# Shaping a minibinder for Spo0M

The target is sporulation control protein Spo0M from Rheinheimera, or possibly one domain of it. Its binding site spans an exposed strand edge, an acidic patch beside a hydrophobic loop, and a leucine-rich helical region near the N-terminus.

Target sequence: MDYMMLKQLLASAGIGACKIDTQLANNQCVPGGSLSGQILIQGGAVAQQINGFSLALMTRVKVKTDNGEHYQNFCLQRFRLSESMLVEAGARHQLPFDLRLSAELPVTHLPHHTVGKVWLCTEADIAMALDPSDNDLLRIDASPLVLNCISAMLELGYQLQKVDVEKGYLQVPGKRSQSGCYQEFEFRPRQWLSGIKEVELSFIPDGADTLVLVEVDRSFRGDSYRTLRLAPHASVAQVQQTLRNILG

The 68-residue binder lays a short strand along the target's strand edge and covers the rest of the site with two helices.

Starting sequence: MIIEMVDEKEYERNKALREIPKIIYVSGGLLEEAETVSEEEREEIFRTLEKLSEKLRANIRAYIRLLQ

This is the structural model for those sequences.
């Protein structure tokens, strides 16, 4: 009697409890695309009732305060799976899923560089017990258009200094970002004595096109903004010409 | 099976309201069992209670943050 009660109480606290392991079909993701896989559920020492699952797309965002800057975890999207199941001691179950990803997912990788972190956090809702979880890193490569924008900036004599995801919304004429965070690509000129101190690019998807917010910090002038609309197939040369018109 | 996008603040609020009572209930049960179990089992109970205390603090702070 007391041994069985202790076993149940310990499992409710996570000791000898159900475990979950999320297995992705492919961890390479495209913003606005699909992410599929399965949740593997392994029963523990006692039977436990699962009332559902949560799948959250997570990133790290920079938050600016009066006292400086810090980073925190941020949920871009959260999905609820309403699957209910009784998991007997030692039993195994699997639950497939297919998620539609936000078009605003941050880029994690450029050629030769990791520039961000995005992961899937899976939690199971266990009746009268603490929820187990699992985390899986995702890879989100920059689109050809984003790569062409970076290449155009490099050819104009800039270098990429850093990439951050910031908490907040971008607003440009006719469009506002939706996810509550946005990614900035910060460039600085290679040559000493340019009139420009810094250029930041941010990208807002708009149907098949991309709106590019160009923020320019100039010596003796303060910041200025321009918004570009670029087709997905815009070439490096086309992007370079448009950027030269803004930066020059 | 249904997959739904959910509001993050509402999800976090509901999770905290669900978890805090669970932690309190399980902690009370473990304390009652500690009086009648072996020394080895009592040691495991105390380690578990320490972890539950950390989780309780985290859930309370998460809930309070959502009220601000």
């Amino acid at each position: 009697m007391d041994y069985m009660m202790l076993k149940q109480l310990l499992a409710s606290a996570g000791i000898g409890a159900c475990k979950i392991d999320t297995q992705l079909a492919n961890n390479q993701c495209v913003p606005g695309g699909s992410l599929s896989g399965q949740i593997l559920i392994q029963g523990g020492a006692v039977a436990q009732q699962i009332n559902g699952f949560s799948l959250a797309l997570m990133t790290r965002v920079k938050v600016k305060t009066d006292n400086g800057e810090h980073y925190q975890n941020f949920c871009l999207q959260r999905f609820r799976l309403s699957e209910s199941m009784l998991v007997e001691a030692g039993a195994r179950h699997q639950l497939p899923f297919d998620l539609r990803l936000s078009a605003e997912l941050p880029v994690t990788h450029l050629p030769h560089h990791t520039v961000g972190k995005v992961w899937l956090c899976t939690e199971a809702d266990i009746a009268m017990a603490l929820d187990p979880s699992d985390n899986d890193l995702l890879r989100i490569d920059a689109s050809p258009l984003v790569l062409n924008c970076i290449s155009a900036m490099l050819e104009l004599g800039y270098q990429l200094q850093k990439v951050d995801v910031e908490k907040g919304y971008l607003q440009v004429p006719g469009k506002r970002s939706q996810s509550g965070c946005y990614q900035e690509f910060e460039f600085r000129p290679r040559q000493w004595l340019s009139g420009i101190k810094e250029v930041e690019l941010s990208f807002i998807p708009d149907g098949a096109d991309t709106l590019v917010l160009v923020e320019v910090d100039r010596s003796f002038r303060g910041d200025s903004y321009r918004t570009l609309r670029l087709a997905p197939h815009a070439s490096v040369a086309q992007v370079q010409q448009t950027l030269r018109n803004i930066l020059g | 099976m249904i997959i739904e996008m959910v509001d993050e603040k509402e999800y976090e609020r509901n999770k905290a309201l669900r978890e805090i009572p669970k932690i309190i209930y399980v902690s009370g049960g473990l304390l009652e069992e500690a009086e009648t179990v072996s020394e080895e089992e009592r040691e495991e109970i105390f380690r578990t209670l320490e972890k539950l205390s950390e989780k309780l603090r985290a859930n309370i702070r998460a809930y309070i943050r959502l009220l601000q």

All structures and outcomes here are computed predictions, and none comes from an assay. Each round mutates the best design so far, called the template. Mutated positions always belong to the binder.

## Round 1

Valine 6 to tryptophan with glutamate 8 to tyrosine is predicted to be neutral. Trp6, in a loop, keeps the backbone hydrogen bond to target Arg78 and spreads over Phe79 and Arg80. Tyr8, in the first helix, trades a salt bridge with Arg78 for broader packing. Gains and losses may cancel, and the template stays.

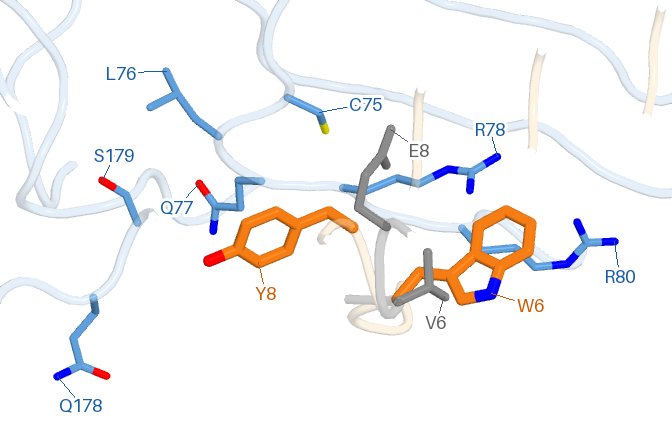
Glutamate 8 to tyrosine and valine 6 to tryptophan near target Cys75, Arg78 and Arg80, with old side chains gray, new ones orange and target residues blue. Dashes in these pictures mark polar contacts in a single prediction; the description keeps to bonds found in a majority of the models.

## Round 2

Methionine 5 to isoleucine, valine 26 to isoleucine, glutamate 33 to valine and alanine 62 to glutamate come out level in the prediction and are not kept. In the strand, Ile5 still meets target Phe79. In the first helix, Ile26 reaches target Ala13 as well as Ser12, and Val33 removes a negative charge near target Asp2. Glu62 makes no lasting contact.

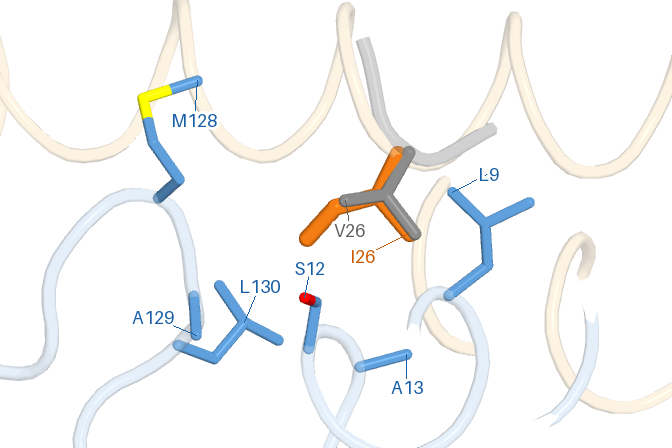
Valine 26 to isoleucine beside target Leu9, Ser12 and Ala13.

## Round 3

Glutamate 4 to glutamine with lysine 22 to arginine is predicted to be tolerated, leaving the template unchanged. Position 4 bonds to target Arg80 through the backbone, which glutamine preserves. Arg22, in the first helix, loses the salt bridge to target Asp131 but keeps the one to Asp125 and the hydrogen bonds to the Ile126 and Ala129 backbone.

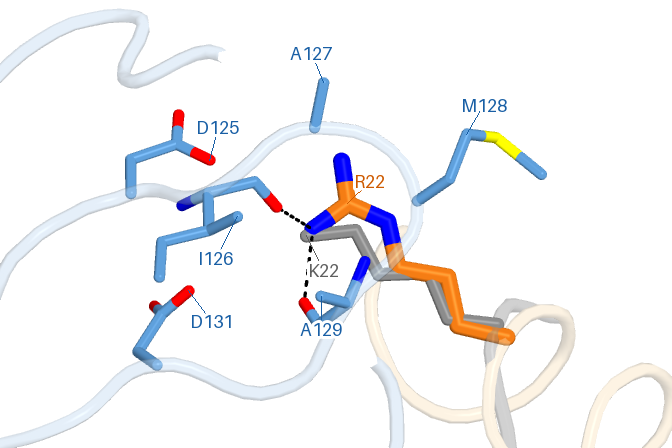
Lysine 22 to arginine among target Asp125, Ile126, Ala129 and Asp131.

## Round 4

Tyrosine 11 to glutamine, glutamate 19 to leucine, glutamate 41 to valine and threonine 48 to valine are together predicted to be deleterious. Gln11, in the first helix, gives up tyrosine's contact with target Ser54 and its hydrogen bond to Glu123. Leu19 only grazes the target. In the second helix, Val41 nearly loses target Leu6, and Val48 shifts from target Leu10 to Ile15. Thinner packing may explain why the set is dropped.

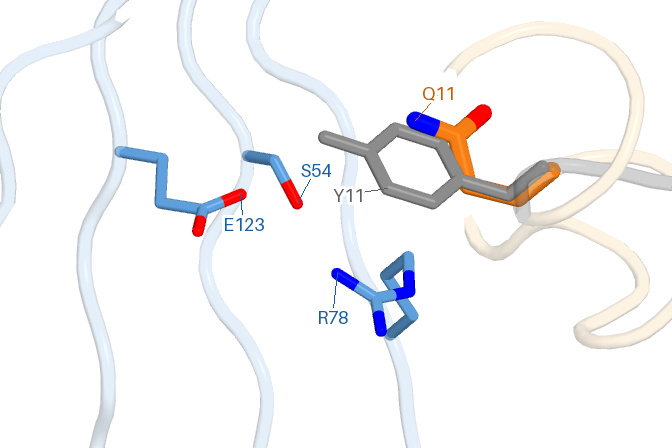
Tyrosine 11 to glutamine near target Ser54, Arg78 and Glu123.

## Round 5

Changing methionine 5, proline 21, valine 26 and glutamate 33 all to isoleucine comes out ahead in the prediction and gives a new template. Ile26 adds target Ala13, and Ile33 rests against target Leu6 without repelling Asp2. Ile5 and Ile21 make no steady contact, and binder Val6 and Tyr11 lose their hydrogen bonds to the target.

Ile5 and Ile26 also appear in neutral round 2, which points toward position 21 or 33. Proline disrupts helical hydrogen bonding, so replacing it may steady the first helix, but no mutation is isolated here.

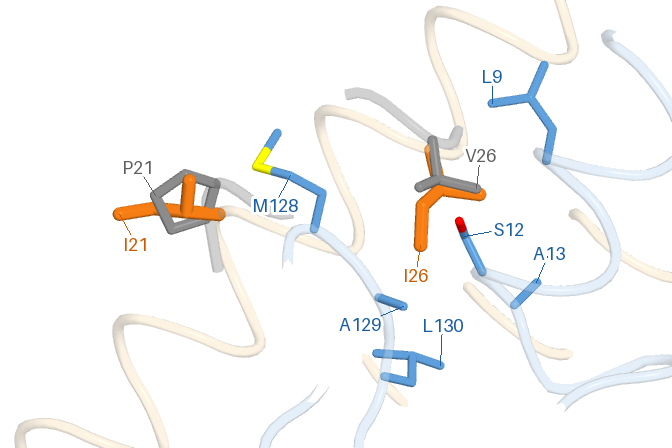
Valine 26 to isoleucine and proline 21 to isoleucine, with target Ser12, Ala13 and Met128.

## Round 6

Tyrosine 11 to tryptophan with valine 37 to lysine is expected to leave affinity about the same, and neither is kept. Trp11 holds target Arg78 and adds Ser54 and Arg80, while Lys37, in a loop, newly reaches target Leu6. More contact need not mean a better design.

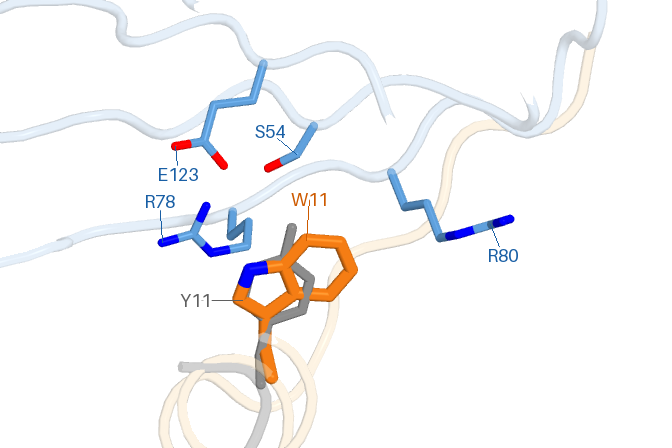
Tyrosine 11 to tryptophan near target Ser54, Arg78 and Arg80.

## Round 7

Tyrosine 25 to valine with isoleucine 26 to glutamine is predicted to be severely damaging, so the template stands. Val25, in the first helix, still touches target Met128, though with a smaller side chain. Gln26 hydrogen-bonds to the backbone of target Ser12 but loses Ala13. The new bond may not repay the cost of burying a polar amide in largely nonpolar surroundings.

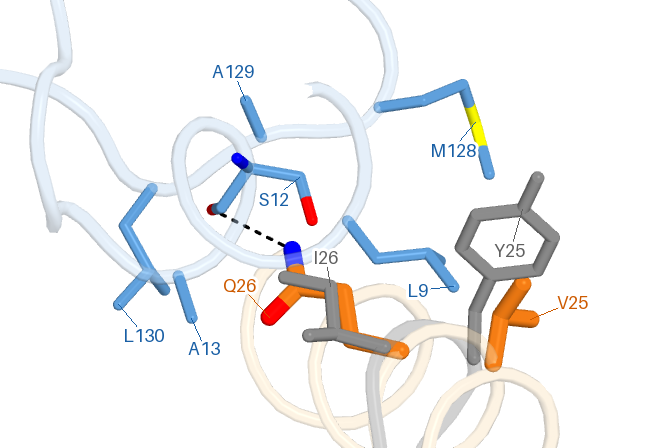
Isoleucine 26 to glutamine and tyrosine 25 to valine beside target Ser12, Ala13 and Met128.

## Round 8

Glutamate 8 to aspartate with glutamate 44 to leucine is expected to enhance affinity, and both enter the template. The shorter Asp8 keeps the contact with target Cys75 and the salt bridge to Arg78. Leu44, in the second helix, meets target Leu10 as glutamate does, but plausibly suits that hydrophobic partner better. Binder Val6 also regains its backbone bond to target Arg78. Either mutation could be responsible.

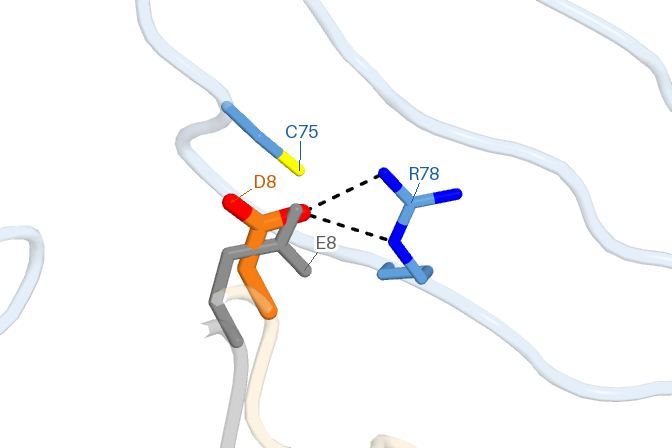
Glutamate 8 to aspartate next to target Cys75 and Arg78.

## Round 9

Isoleucine 26 to valine with leucine 44 to methionine is inferior by the score and is discarded. Val26 still meets target Ser12 and Ala13, and Met44 still meets target Leu10, so the contacts do not explain the decline.

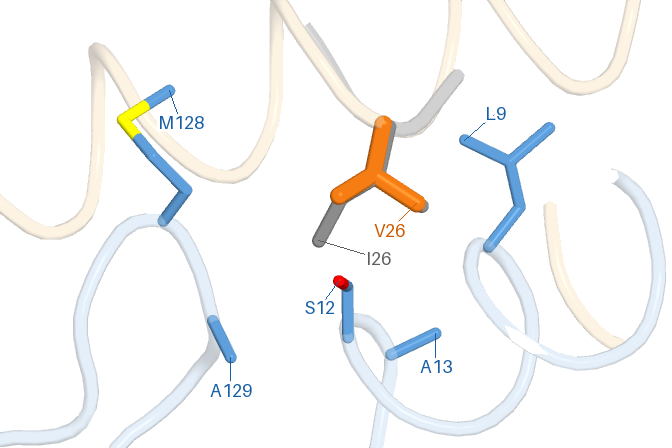
Isoleucine 26 to valine near target Leu9, Ser12 and Ala13.

## Round 10

Glutamate 4 to aspartate with leucine 30 to valine comes out behind in the prediction and is not kept. Asp4 retains the backbone bond to target Arg80, and Val30 stays against target Leu9, though binder Ile5 loses target Gln77. The cost may be conformational, since aspartate is poorly suited to a strand and valine to a helix.

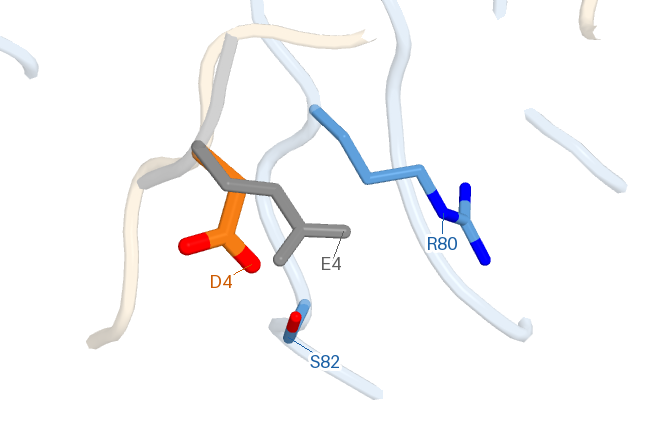
Glutamate 4 to aspartate alongside target Arg80 and Ser82.

## Round 11

Isoleucine 5 to glycine with isoleucine 26 to valine is expected to reduce affinity, and the template holds. Gly5 has no side chain to cover target Gln77 and Phe79, and it may loosen the strand. Val26 keeps the same partners but could share the blame.

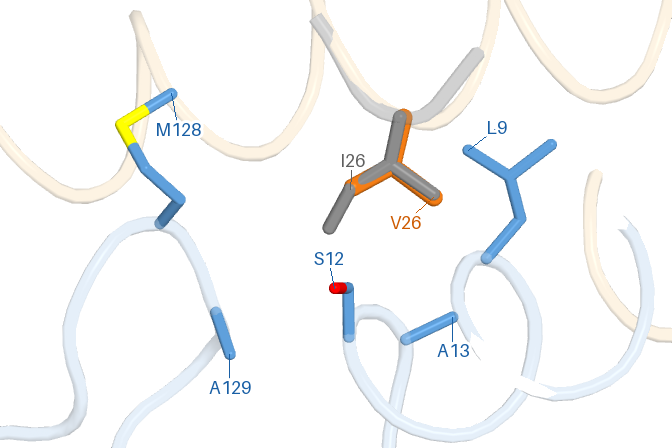
Isoleucine 26 to valine with target Ser12, Ala13 and Met128.

## Round 12

Leucine 44 to valine with lysine 51 to arginine is predicted to be neutral, so neither carries forward. Val44 remains a nonpolar partner for target Leu10. Arg51, in the second helix, hydrogen-bonds to the backbone of target Ala13, whereas lysine has no regular partner.

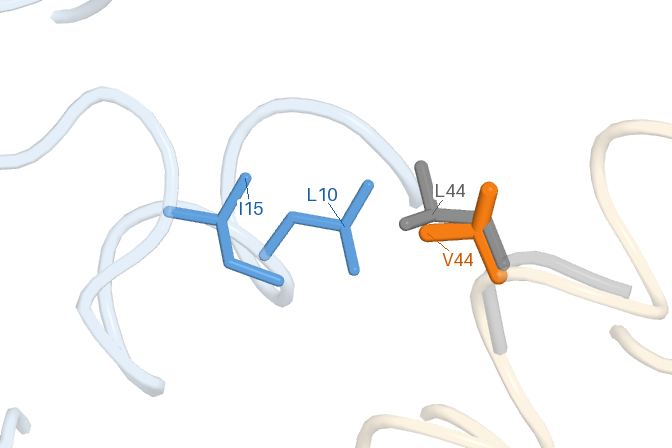
Leucine 44 to valine near target Leu10 and Ile15.

## Round 13

Valine 6 to methionine, tyrosine 11 to glutamate, lysine 22 to leucine and isoleucine 26 to lysine come out far behind in the prediction and are discarded. The binder shifts, and positions 6 and 11 lose hold of the target, including Arg78. Leu22 cannot form lysine's salt bridges to target Asp125 and Asp131 or its hydrogen bonds to the nearby backbone. Lys26 bonds to target Ser12 and the Met128 backbone but loses Ala13. Several of these losses probably contribute.

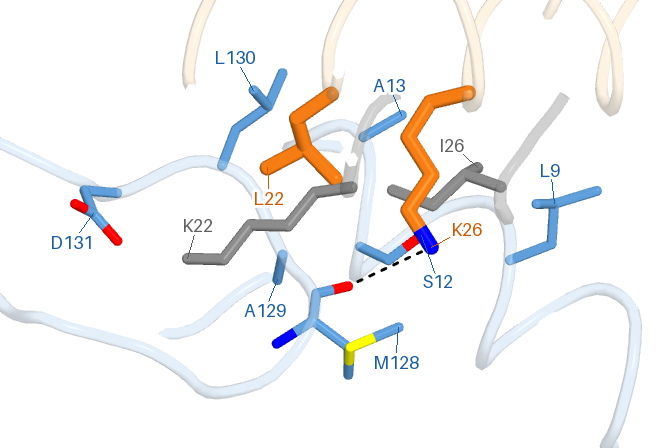
Lysine 22 to leucine and isoleucine 26 to lysine among target Ser12, Met128, Leu130 and Asp131.

## Round 14

Tyrosine 11 to phenylalanine, lysine 15 to arginine, isoleucine 26 to tyrosine and lysine 55 to arginine are predicted to be strongly deleterious, and none is kept. Phe11 lacks the hydroxyl that bonds to target Glu123 in the current template. Arg15 preserves the salt bridge to Glu123, and Arg55 stays on target Leu130 while adding a bond to the Asp131 backbone. Tyr26 leaves target Ala13 for Met128 and Ala129, and binder Tyr25 loses Met128, suggesting that the new ring crowds its neighbor.

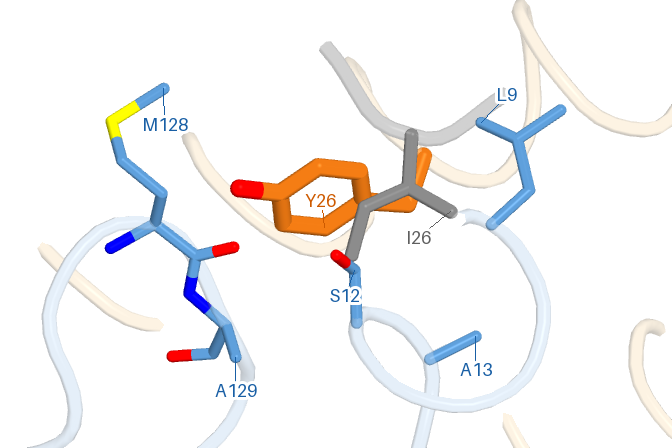
Isoleucine 26 to tyrosine beside target Ser12, Met128 and Ala129.

## Round 15

Isoleucine 5 to methionine with isoleucine 33 to phenylalanine is about equal by the score, and the template remains. Binder Met5 keeps target Phe79 but loses Gln77. Phe33 extends from target Leu6 to the target's Met1, Met5 and Leu9, while binder Glu41 loses Leu6. There seems to be room for a ring here.

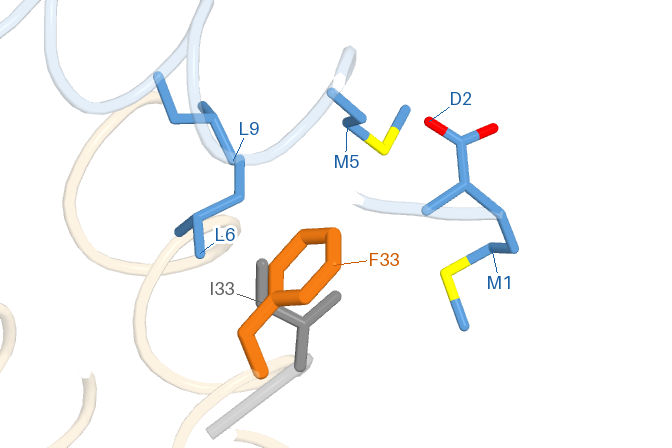
Isoleucine 33 to phenylalanine near target Met1, Met5, Leu6 and Leu9.

## Round 16

Isoleucine 5 to aspartate with isoleucine 26 to valine is predicted to be damaging and is dropped. Asp5 loses target Gln77 and Phe79 and only brushes Arg78, while Val26 retains target Ser12 and Ala13. A short acid probably suits Phe79 poorly, but Val26 also accompanies the declines in rounds 9 and 11, so position 5 cannot be singled out.

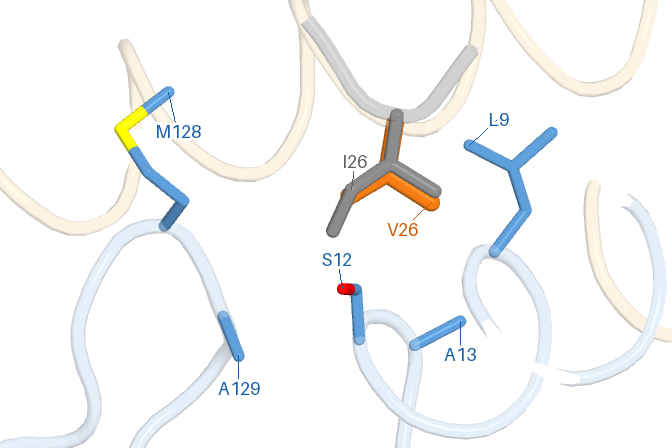
Isoleucine 26 to valine among target Ser12, Ala13 and Ala129.

## Round 17

Glutamate 19 to glutamine with lysine 51 to arginine is predicted to be beneficial, and both join the template. In the first helix, Glu19 lies against target Leu130 and close to the like-charged Asp131, whereas neutral Gln19 only skims them. Arg51 makes no steady contact here and is part of neutral round 12, so relief of repulsion is the likelier explanation, though it is not tested alone.

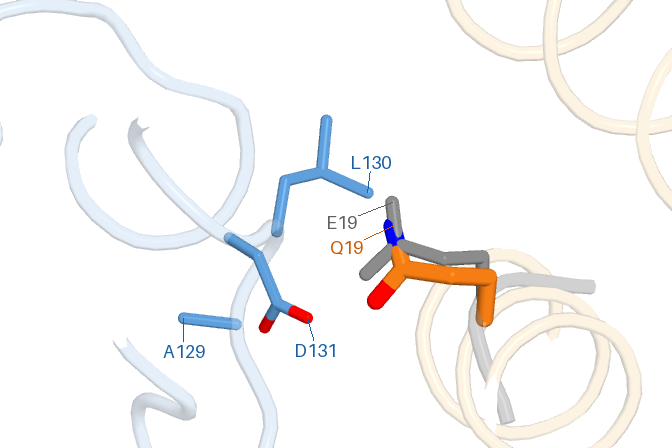
Glutamate 19 to glutamine near target Ala129, Leu130 and Asp131.

## The final design

The round 17 template is the best overall and is far superior to the start by the score, with a confidently predicted interface. It carries the new residues Ile5, Asp8, Gln19, Ile21, Ile26, Ile33, Leu44 and Arg51.

Final sequence: MIIEIVDDKEYERNKALRQIIKIIYISGGLLEIAETVSEEERELIFRTLERLSEKLRANIRAYIRLLQ

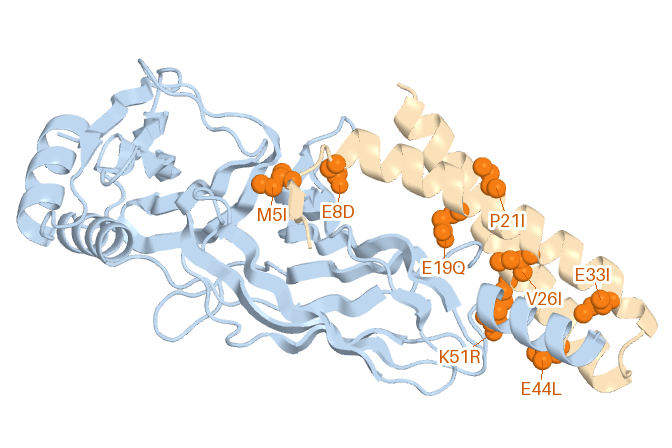
The final complex, with the target pale blue, the binder pale orange and side chains that differ from the start as orange spheres.

## What this target wants

Along the strand edge, the predictions favor backbone pairing of binder positions 2, 4 and 6 with target Ser82, Arg80 and Arg78, and hydrophobic side chains at 3 and 5 against target Phe79. The best design also gives target Arg78 an acid at 8 and an aromatic ring at 11.

At the acidic patch, they favor positive side chains at binder 15, 18 and 22, facing target Glu123, Asp125 and Asp131, and an uncharged glutamine at 19. Binder Ile23, Tyr25 and Leu52 cover the hydrophobic loop at target Met128 and Leu130.

Against the target's helical region, they favor nonpolar residues: binder Ile26, Leu30, Ile33 and Leu44, with isoleucine replacing proline at 21. Position 26 looks the most selective, since every variant that gives up its isoleucine falls behind, although always alongside other mutations.

The predictions argue most strongly against combinations that put a polar, charged or aromatic residue at 26, including one that also strips the charge from 22. They also disfavor combinations with glycine or aspartate in the binder's strand, valine at 30, or no ring at 11.